# Designing a nanobody against a winged helix protein

The target is a winged helix DNA-binding domain-containing protein from an Acidobacteriota bacterium.

Target sequence: MLIVLQTGSGLFVDFDRHLTSSARLSIVAALVNNDRLSFTELKARTGLADGNLHIQTKKLEEHGYLIKTKAPRGGRSVTFFHLSTEGLGAFELHIRKLQRILDARVTLPMPVSRVEYQDASRVW

Starting nanobody, numbered sequentially along the chain: QVQLQESGGGLVQPGGSLRLSCAASGSVSSIRAVGWYRQPPGKQREWVATIRSNGSTTYADSVKGRFAISRDNAKNTVYLQMNDLKPEDTAVYYCNAVTRTSNSWGQGTQVTVSS

All structures and outcomes here are computed predictions, with no binding measurements behind them.

## The CDR loops

What happens when the nanobody's CDR2 takes S to N at position 53 and T to A at position 58?

Prediction: The pair is disfavored by the calculation, so the starting design stays. Neither version is placed reliably on the target, which leaves no contacts to explain the difference.

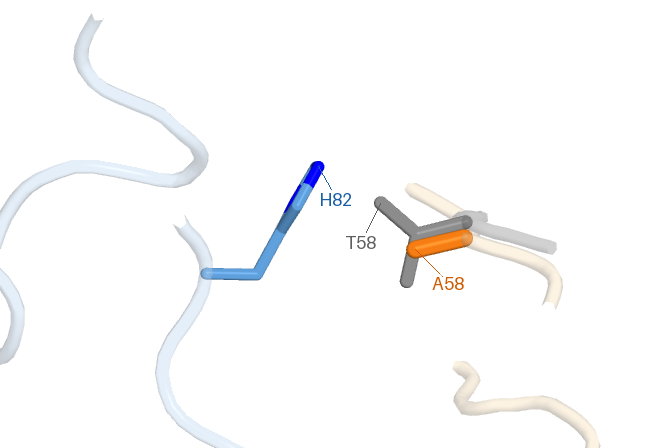
T to A at position 58 near target H82, with the old side chain gray, the new one orange and target residues blue. The close-ups each come from a single predicted structure, whose polar contacts are dashed; a bond that most other predictions lack is treated as absent in the text.

What about N to I at position 96 and V to R at position 98, in CDR3?

Prediction: These mutations are predicted to be damaging and are dropped. One removes a polar amide and the other adds a long, charged side chain, but the binding position remains too uncertain to interpret.

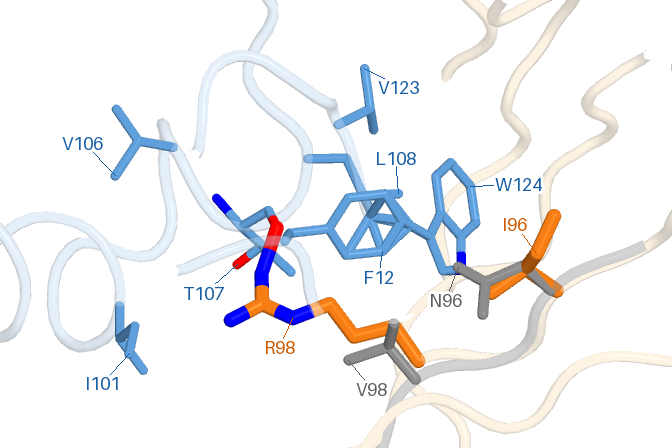
N to I at position 96 and V to R at position 98, with the old binder overlaid on the new pose and target residues including F12, L108 and W124.

How does the nanobody fare with Y to F at position 59 and R to D at position 100?

Prediction: Predicted affinity hardly changes, and the starting design is retained. F59 in CDR2 grazes target T69, while D100 in CDR3 only brushes target E92 and R96.

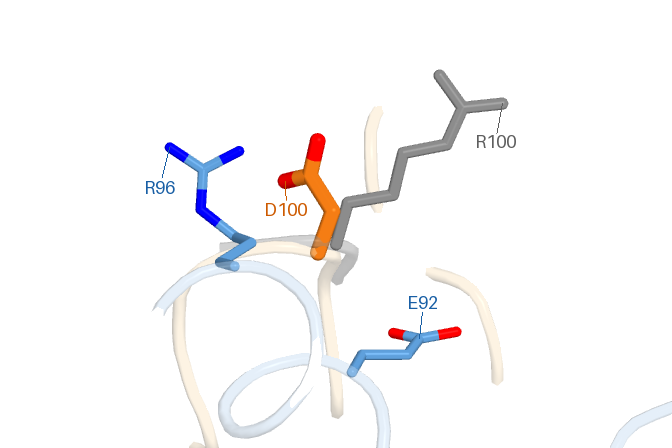
R to D at position 100, with target E92 and R96.

What follows from N to Y at position 96 and T to D at position 101?

Prediction: Predicted affinity rises sharply, making this candidate the best design so far. Where there was no reliable pose, CDR3 now rests Y96 against target T85 and E86, and the backbone of D101 hydrogen-bonds to target R96. The broad tyrosine ring may help seat the nanobody on this helix, although the gain belongs to the pair.

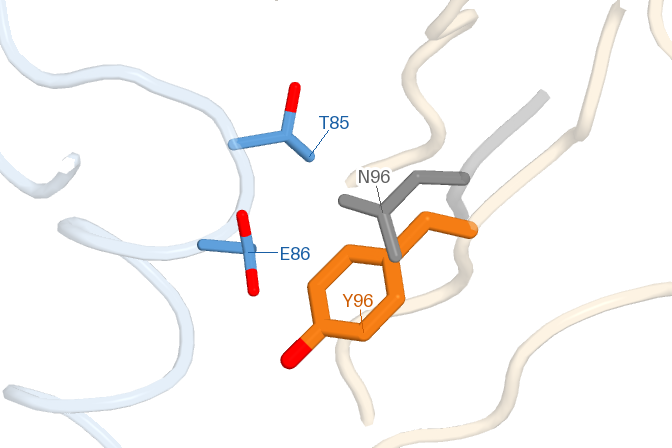
N to Y at position 96, with target T85 and E86.

## Around target T85

What does T to Y at position 50 do?

Prediction: The modelled interaction gets much weaker, so threonine stays. T50 in CDR2 both hydrogen-bonds to target T85 and nestles against it, whereas the tyrosine version has no dependable pose. The ring is probably too large for a site that suits a short side chain bearing a hydroxyl.

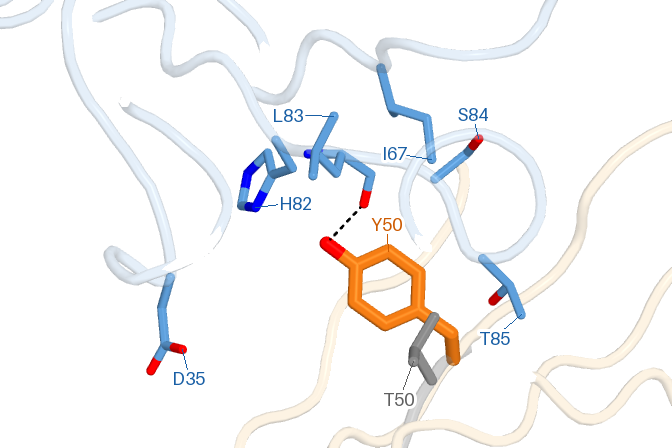
T to Y at position 50, with target residues including H82, S84 and T85.

And G to S at position 35 with S to T at position 102?

Prediction: The calculation strongly disfavors this candidate, and it is set aside. Beforehand, G35 in CDR1 lightly touches target T85, as S102 in CDR3 does target R96; afterwards, the nanobody's placement is uncertain. Both mutations add bulk, so crowding is possible, but such faint contacts do not establish a cause.

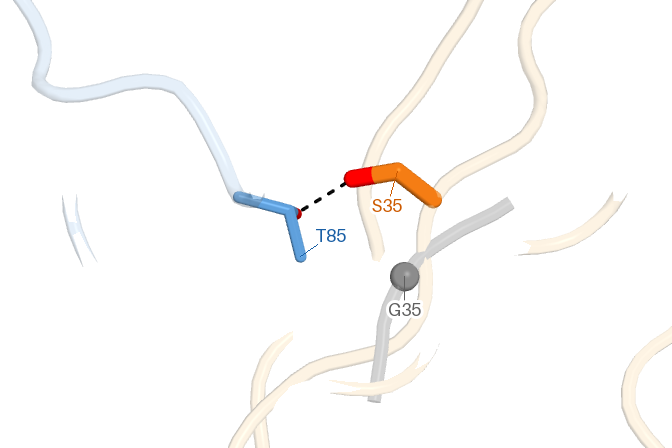
G to S at position 35, beside target T85.

## Target D35, H82 and the helix carrying R96

What is the effect of S to Y at position 56 and T to S at position 99?

Prediction: This candidate is predicted to bind more tightly and becomes the best design so far. In CDR2, S56 hydrogen-bonds to the target's loop residue D35, while Y56 lies against both D35 and the strand residue H82. Position 99 keeps its backbone hydrogen bond to target R96.

Elsewhere, binder N54 and N103 gain hydrogen bonds to target D35 and R96, respectively. Binder Y37 loses its bond to the target T85 backbone, D61 its packing against target T69, and D101 its backbone bond to target R96. A ring spanning loop and strand may outweigh those losses, though neither mutation is tested alone here.

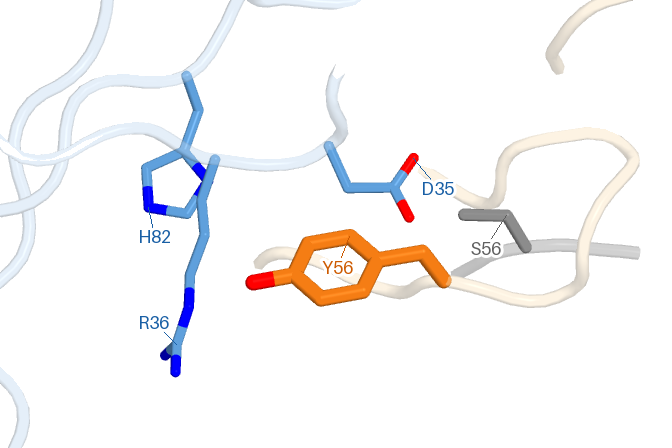
S to Y at position 56, with target D35, R36 and H82.

What if CDR3 now takes S to T at position 99 and D to S at position 101?

Prediction: Predicted affinity falls, and neither mutation is kept. The backbone bond from S99 to target R96 disappears, leaving T99 just brushing target E92. Position 101 skims target R96 either way. Binder R100 gains a backbone bond to that arginine, apparently without making up the loss.

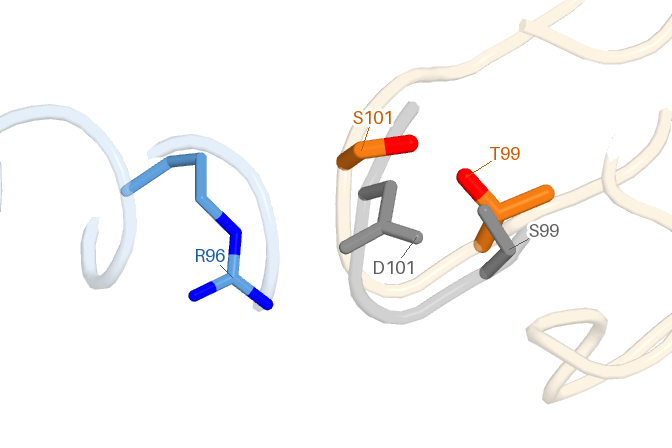
S to T at position 99 and D to S at position 101, with target R96.

How do R to K at position 32 and Y to L at position 56 fare?

Prediction: Together they are predicted to be damaging and are discarded. R32 in CDR1 forms a salt bridge with target E92, which lysine scarcely reaches. L56 still meets target D35 but not H82, and binder R52 and N54 lose their salt bridge and hydrogen bond to D35. Binder Y37 regains its bond to target T85, and binder D61 engages target T69 and K70, suggesting a shift in seating.

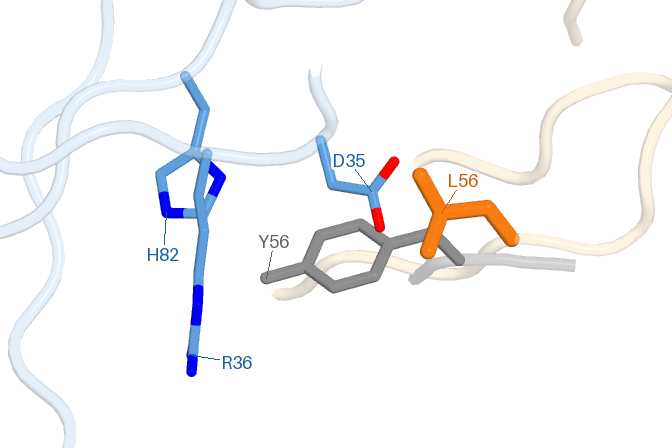
Y to L at position 56, with target D35, R36 and H82.

What comes of Y to R at position 56?

Prediction: The nanobody is predicted to bind more weakly, so Y56 remains. R56 lies against target D35 and forms a salt bridge with it, but gives up target H82. Meanwhile, binder R52 loses its own bridge to D35 and its packing against target D35 and L88. The arginines may be competing for the same carboxylate.

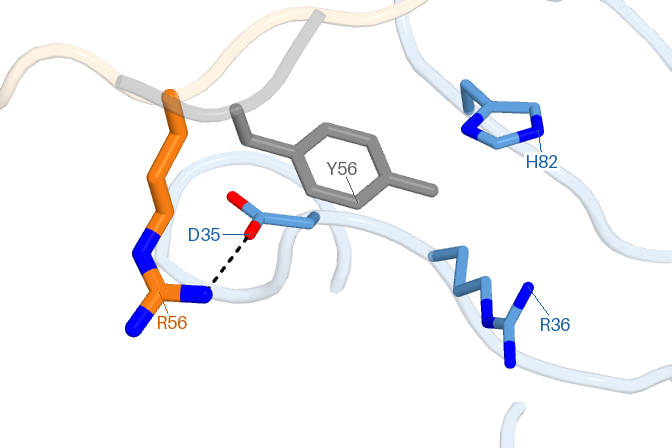
Y to R at position 56, with target D35, R36 and H82.

What about Y to N at position 56 and S to D at position 99?

Prediction: The modelled interaction gets weaker, and the pair is dropped. N56 touches and hydrogen-bonds to target D35, but neither it nor binder T58 now packs against target H82. Binder N54 loses its bond to target D35, and D99 has no lasting contact to replace the bond from S99 to target R96. Either mutation could be responsible.

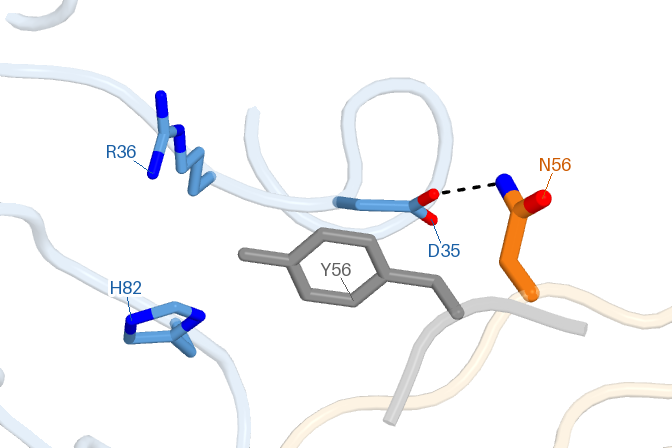
Y to N at position 56, with target D35, R36 and H82.

How does the design respond to V to G at position 98 and S to A at position 102?

Prediction: Predicted affinity falls steeply, and both mutations are discarded. V98 fits against target T85, L88, G89 and E92, whereas glycine only grazes T85 and G89. A102 loses serine's faint contact with target R96. Binder Y56 also leaves target H82, and S99 loses its bond to target R96. A hollow where valine covered the helix is a plausible cause, though that mutation is not isolated.

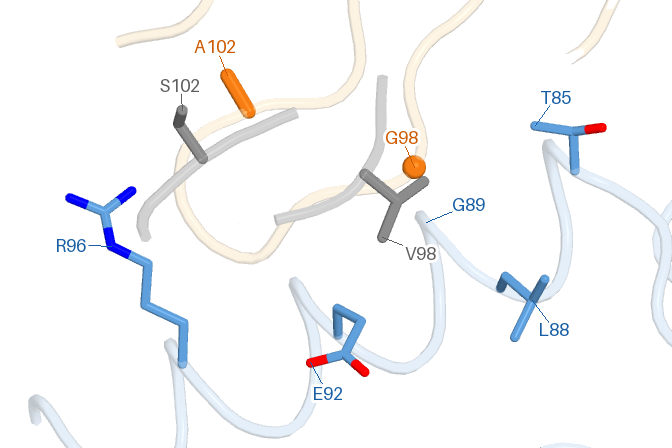
V to G at position 98 and S to A at position 102, with target T85, L88, G89, E92 and R96.

What does Y to L at position 56 do on its own?

Prediction: Leucine is disfavored by the calculation and is not kept. As in the earlier pairing, it meets target D35 but misses H82, while binder R52 and N54 lose their bonds to D35. These losses therefore need no mutation at position 32. Hydrophobicity alone seems a poor substitute for tyrosine's reach and flat shape.

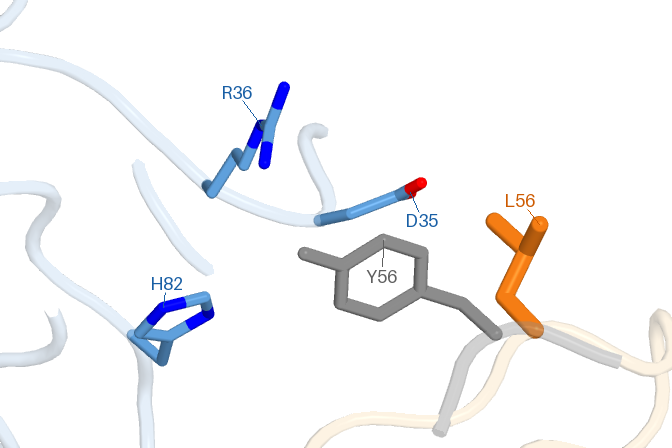
Y to L at position 56, shown with target D35, R36 and H82.

## The helix from target T85 to R96 and its neighbors

What happens with R to E at position 100 and D to E at position 101?

Prediction: The pair is predicted to be tolerated, with no clear gain, so the best design so far stands. R100 brushes target E92 and R96, and D101 brushes R96. Both glutamates hydrogen-bond to target R96 through their backbones rather than forming salt bridges, which may explain why charge matters little here.

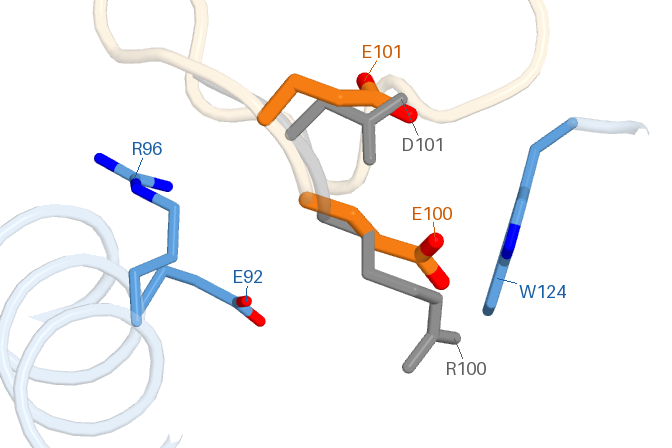
R to E at position 100 and D to E at position 101, with target E92, R96 and W124.

And T to I at position 50 with S to G at position 99?

Prediction: This candidate is predicted to bind far more weakly and is set aside. Isoleucine still rests on target T85 but has no hydroxyl to hydrogen-bond with it, and binder R52 slips off target L88. G99 keeps the backbone bond to target R96. The missing hydroxyl may be costly, but glycine could also loosen CDR3.

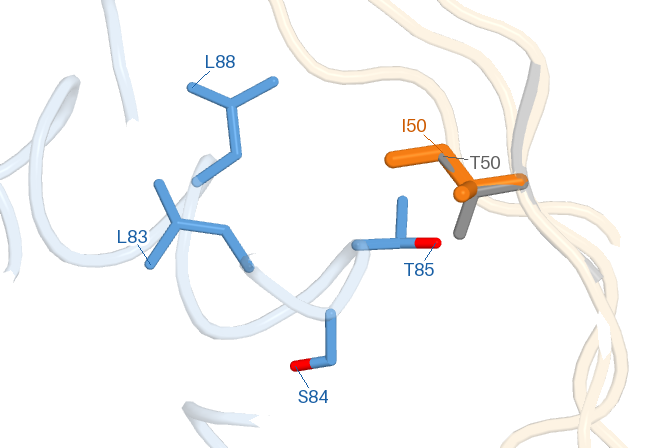
T to I at position 50, with target L83, S84, T85 and L88.

How do Y to I at position 56 and S to D at position 99 fare?

Prediction: Predicted affinity falls, and the pair is dropped. I56 touches target D35 but not H82, binder T58 also leaves H82, and binder N54 loses its bond to D35. This time D99 preserves the backbone bond to target R96, so the missing ring is the likelier cause.

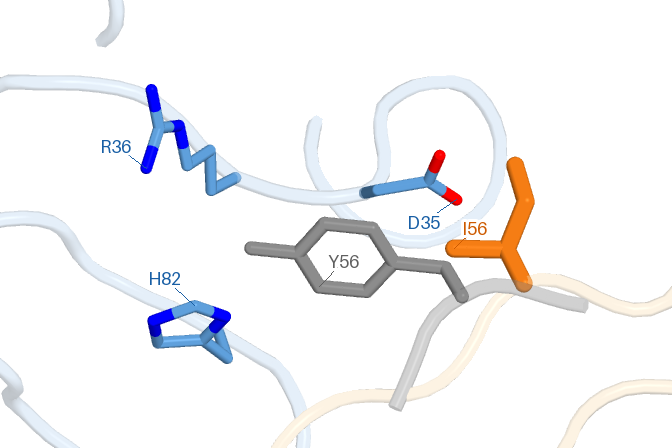
Y to I at position 56, with target D35, R36 and H82.

What follows from Y to N at position 96 and N to D at position 103?

Prediction: The mutations are predicted to be severely damaging, and neither is retained. N96 hydrogen-bonds to target T85 but lacks the ring's packing against T85 and E86. N103 sits against target G89 and bonds to its backbone and to target R96, whereas D103 holds no stable contact. Binder W47 and T50 also lose their bonds to target T85, despite new bonds elsewhere. Both the lost ring and aspartate's inability to donate a side-chain hydrogen bond may contribute.

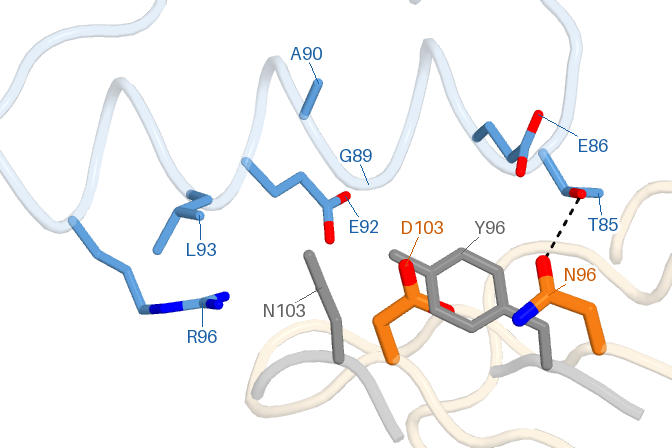
Y to N at position 96 and N to D at position 103, with target residues including T85, E86, G89 and R96.

What does R to L at position 32 do?

Prediction: The mutation is predicted to be advantageous, and this candidate becomes the best design so far. The salt bridge from R32 to target E92 gives way to leucine resting against the same glutamate. An exposed ion pair may be worth less here than a snug fit along the glutamate's carbon chain.

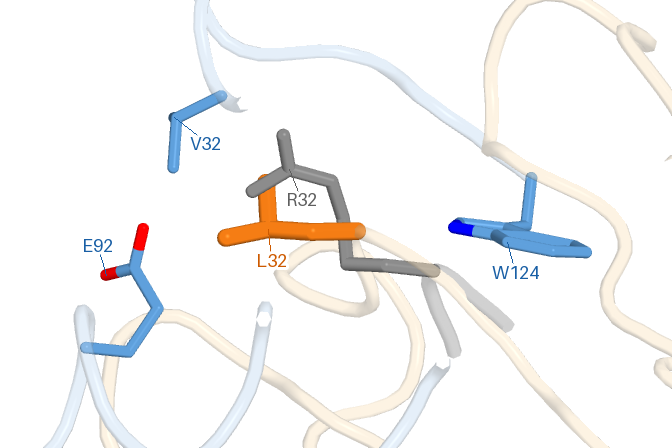
R to L at position 32, with target V32, E92 and W124.

## The whole interface

The best design overall carries R to L at position 32, S to Y at 56, N to Y at 96, T to S at 99 and T to D at 101. It is placed confidently on the target and is predicted to bind far more tightly than the starting nanobody.

Final sequence: QVQLQESGGGLVQPGGSLRLSCAASGSVSSILAVGWYRQPPGKQREWVATIRSNGYTTYADSVKGRFAISRDNAKNTVYLQMNDLKPEDTAVYYCYAVSRDSNSWGQGTQVTVSS

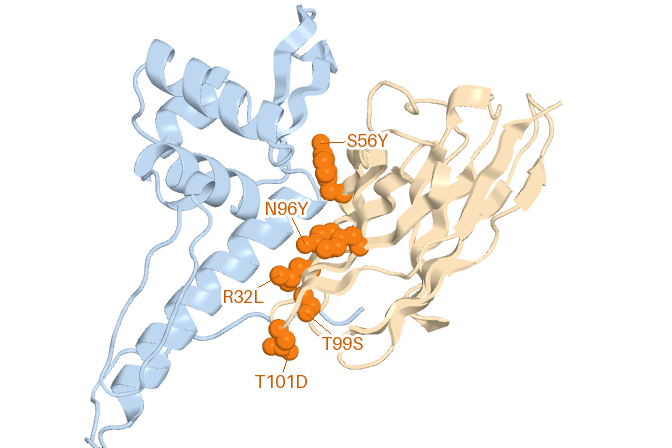
The final complex, with the target pale blue, the nanobody pale orange and side chains that differ from the start as orange spheres.

The predictions favor close coverage of the target helix from T85 to R96. On the binder, that means an aromatic ring at position 96, a short hydroxyl-bearing side chain at 50, aliphatic ones at 32 and 98, and an amide at 103. Framework residues Y37, R45, W47 and W105 add contacts around target T85 and E86. Binder S99 and R100 meet target R96 through their backbones, and charge at position 100 seems to matter little.

Beside the helix, the calculation prefers tyrosine at binder position 56, spanning target D35 and H82 while binder R52 and N54 bond to D35. It disfavors candidates that replace either tyrosine, at 56 or 96, with the non-aromatic residues tried, enlarge position 35 or 50, strip the side chain from 98, or put an acid at 103, though several of these lessons rest on paired mutations.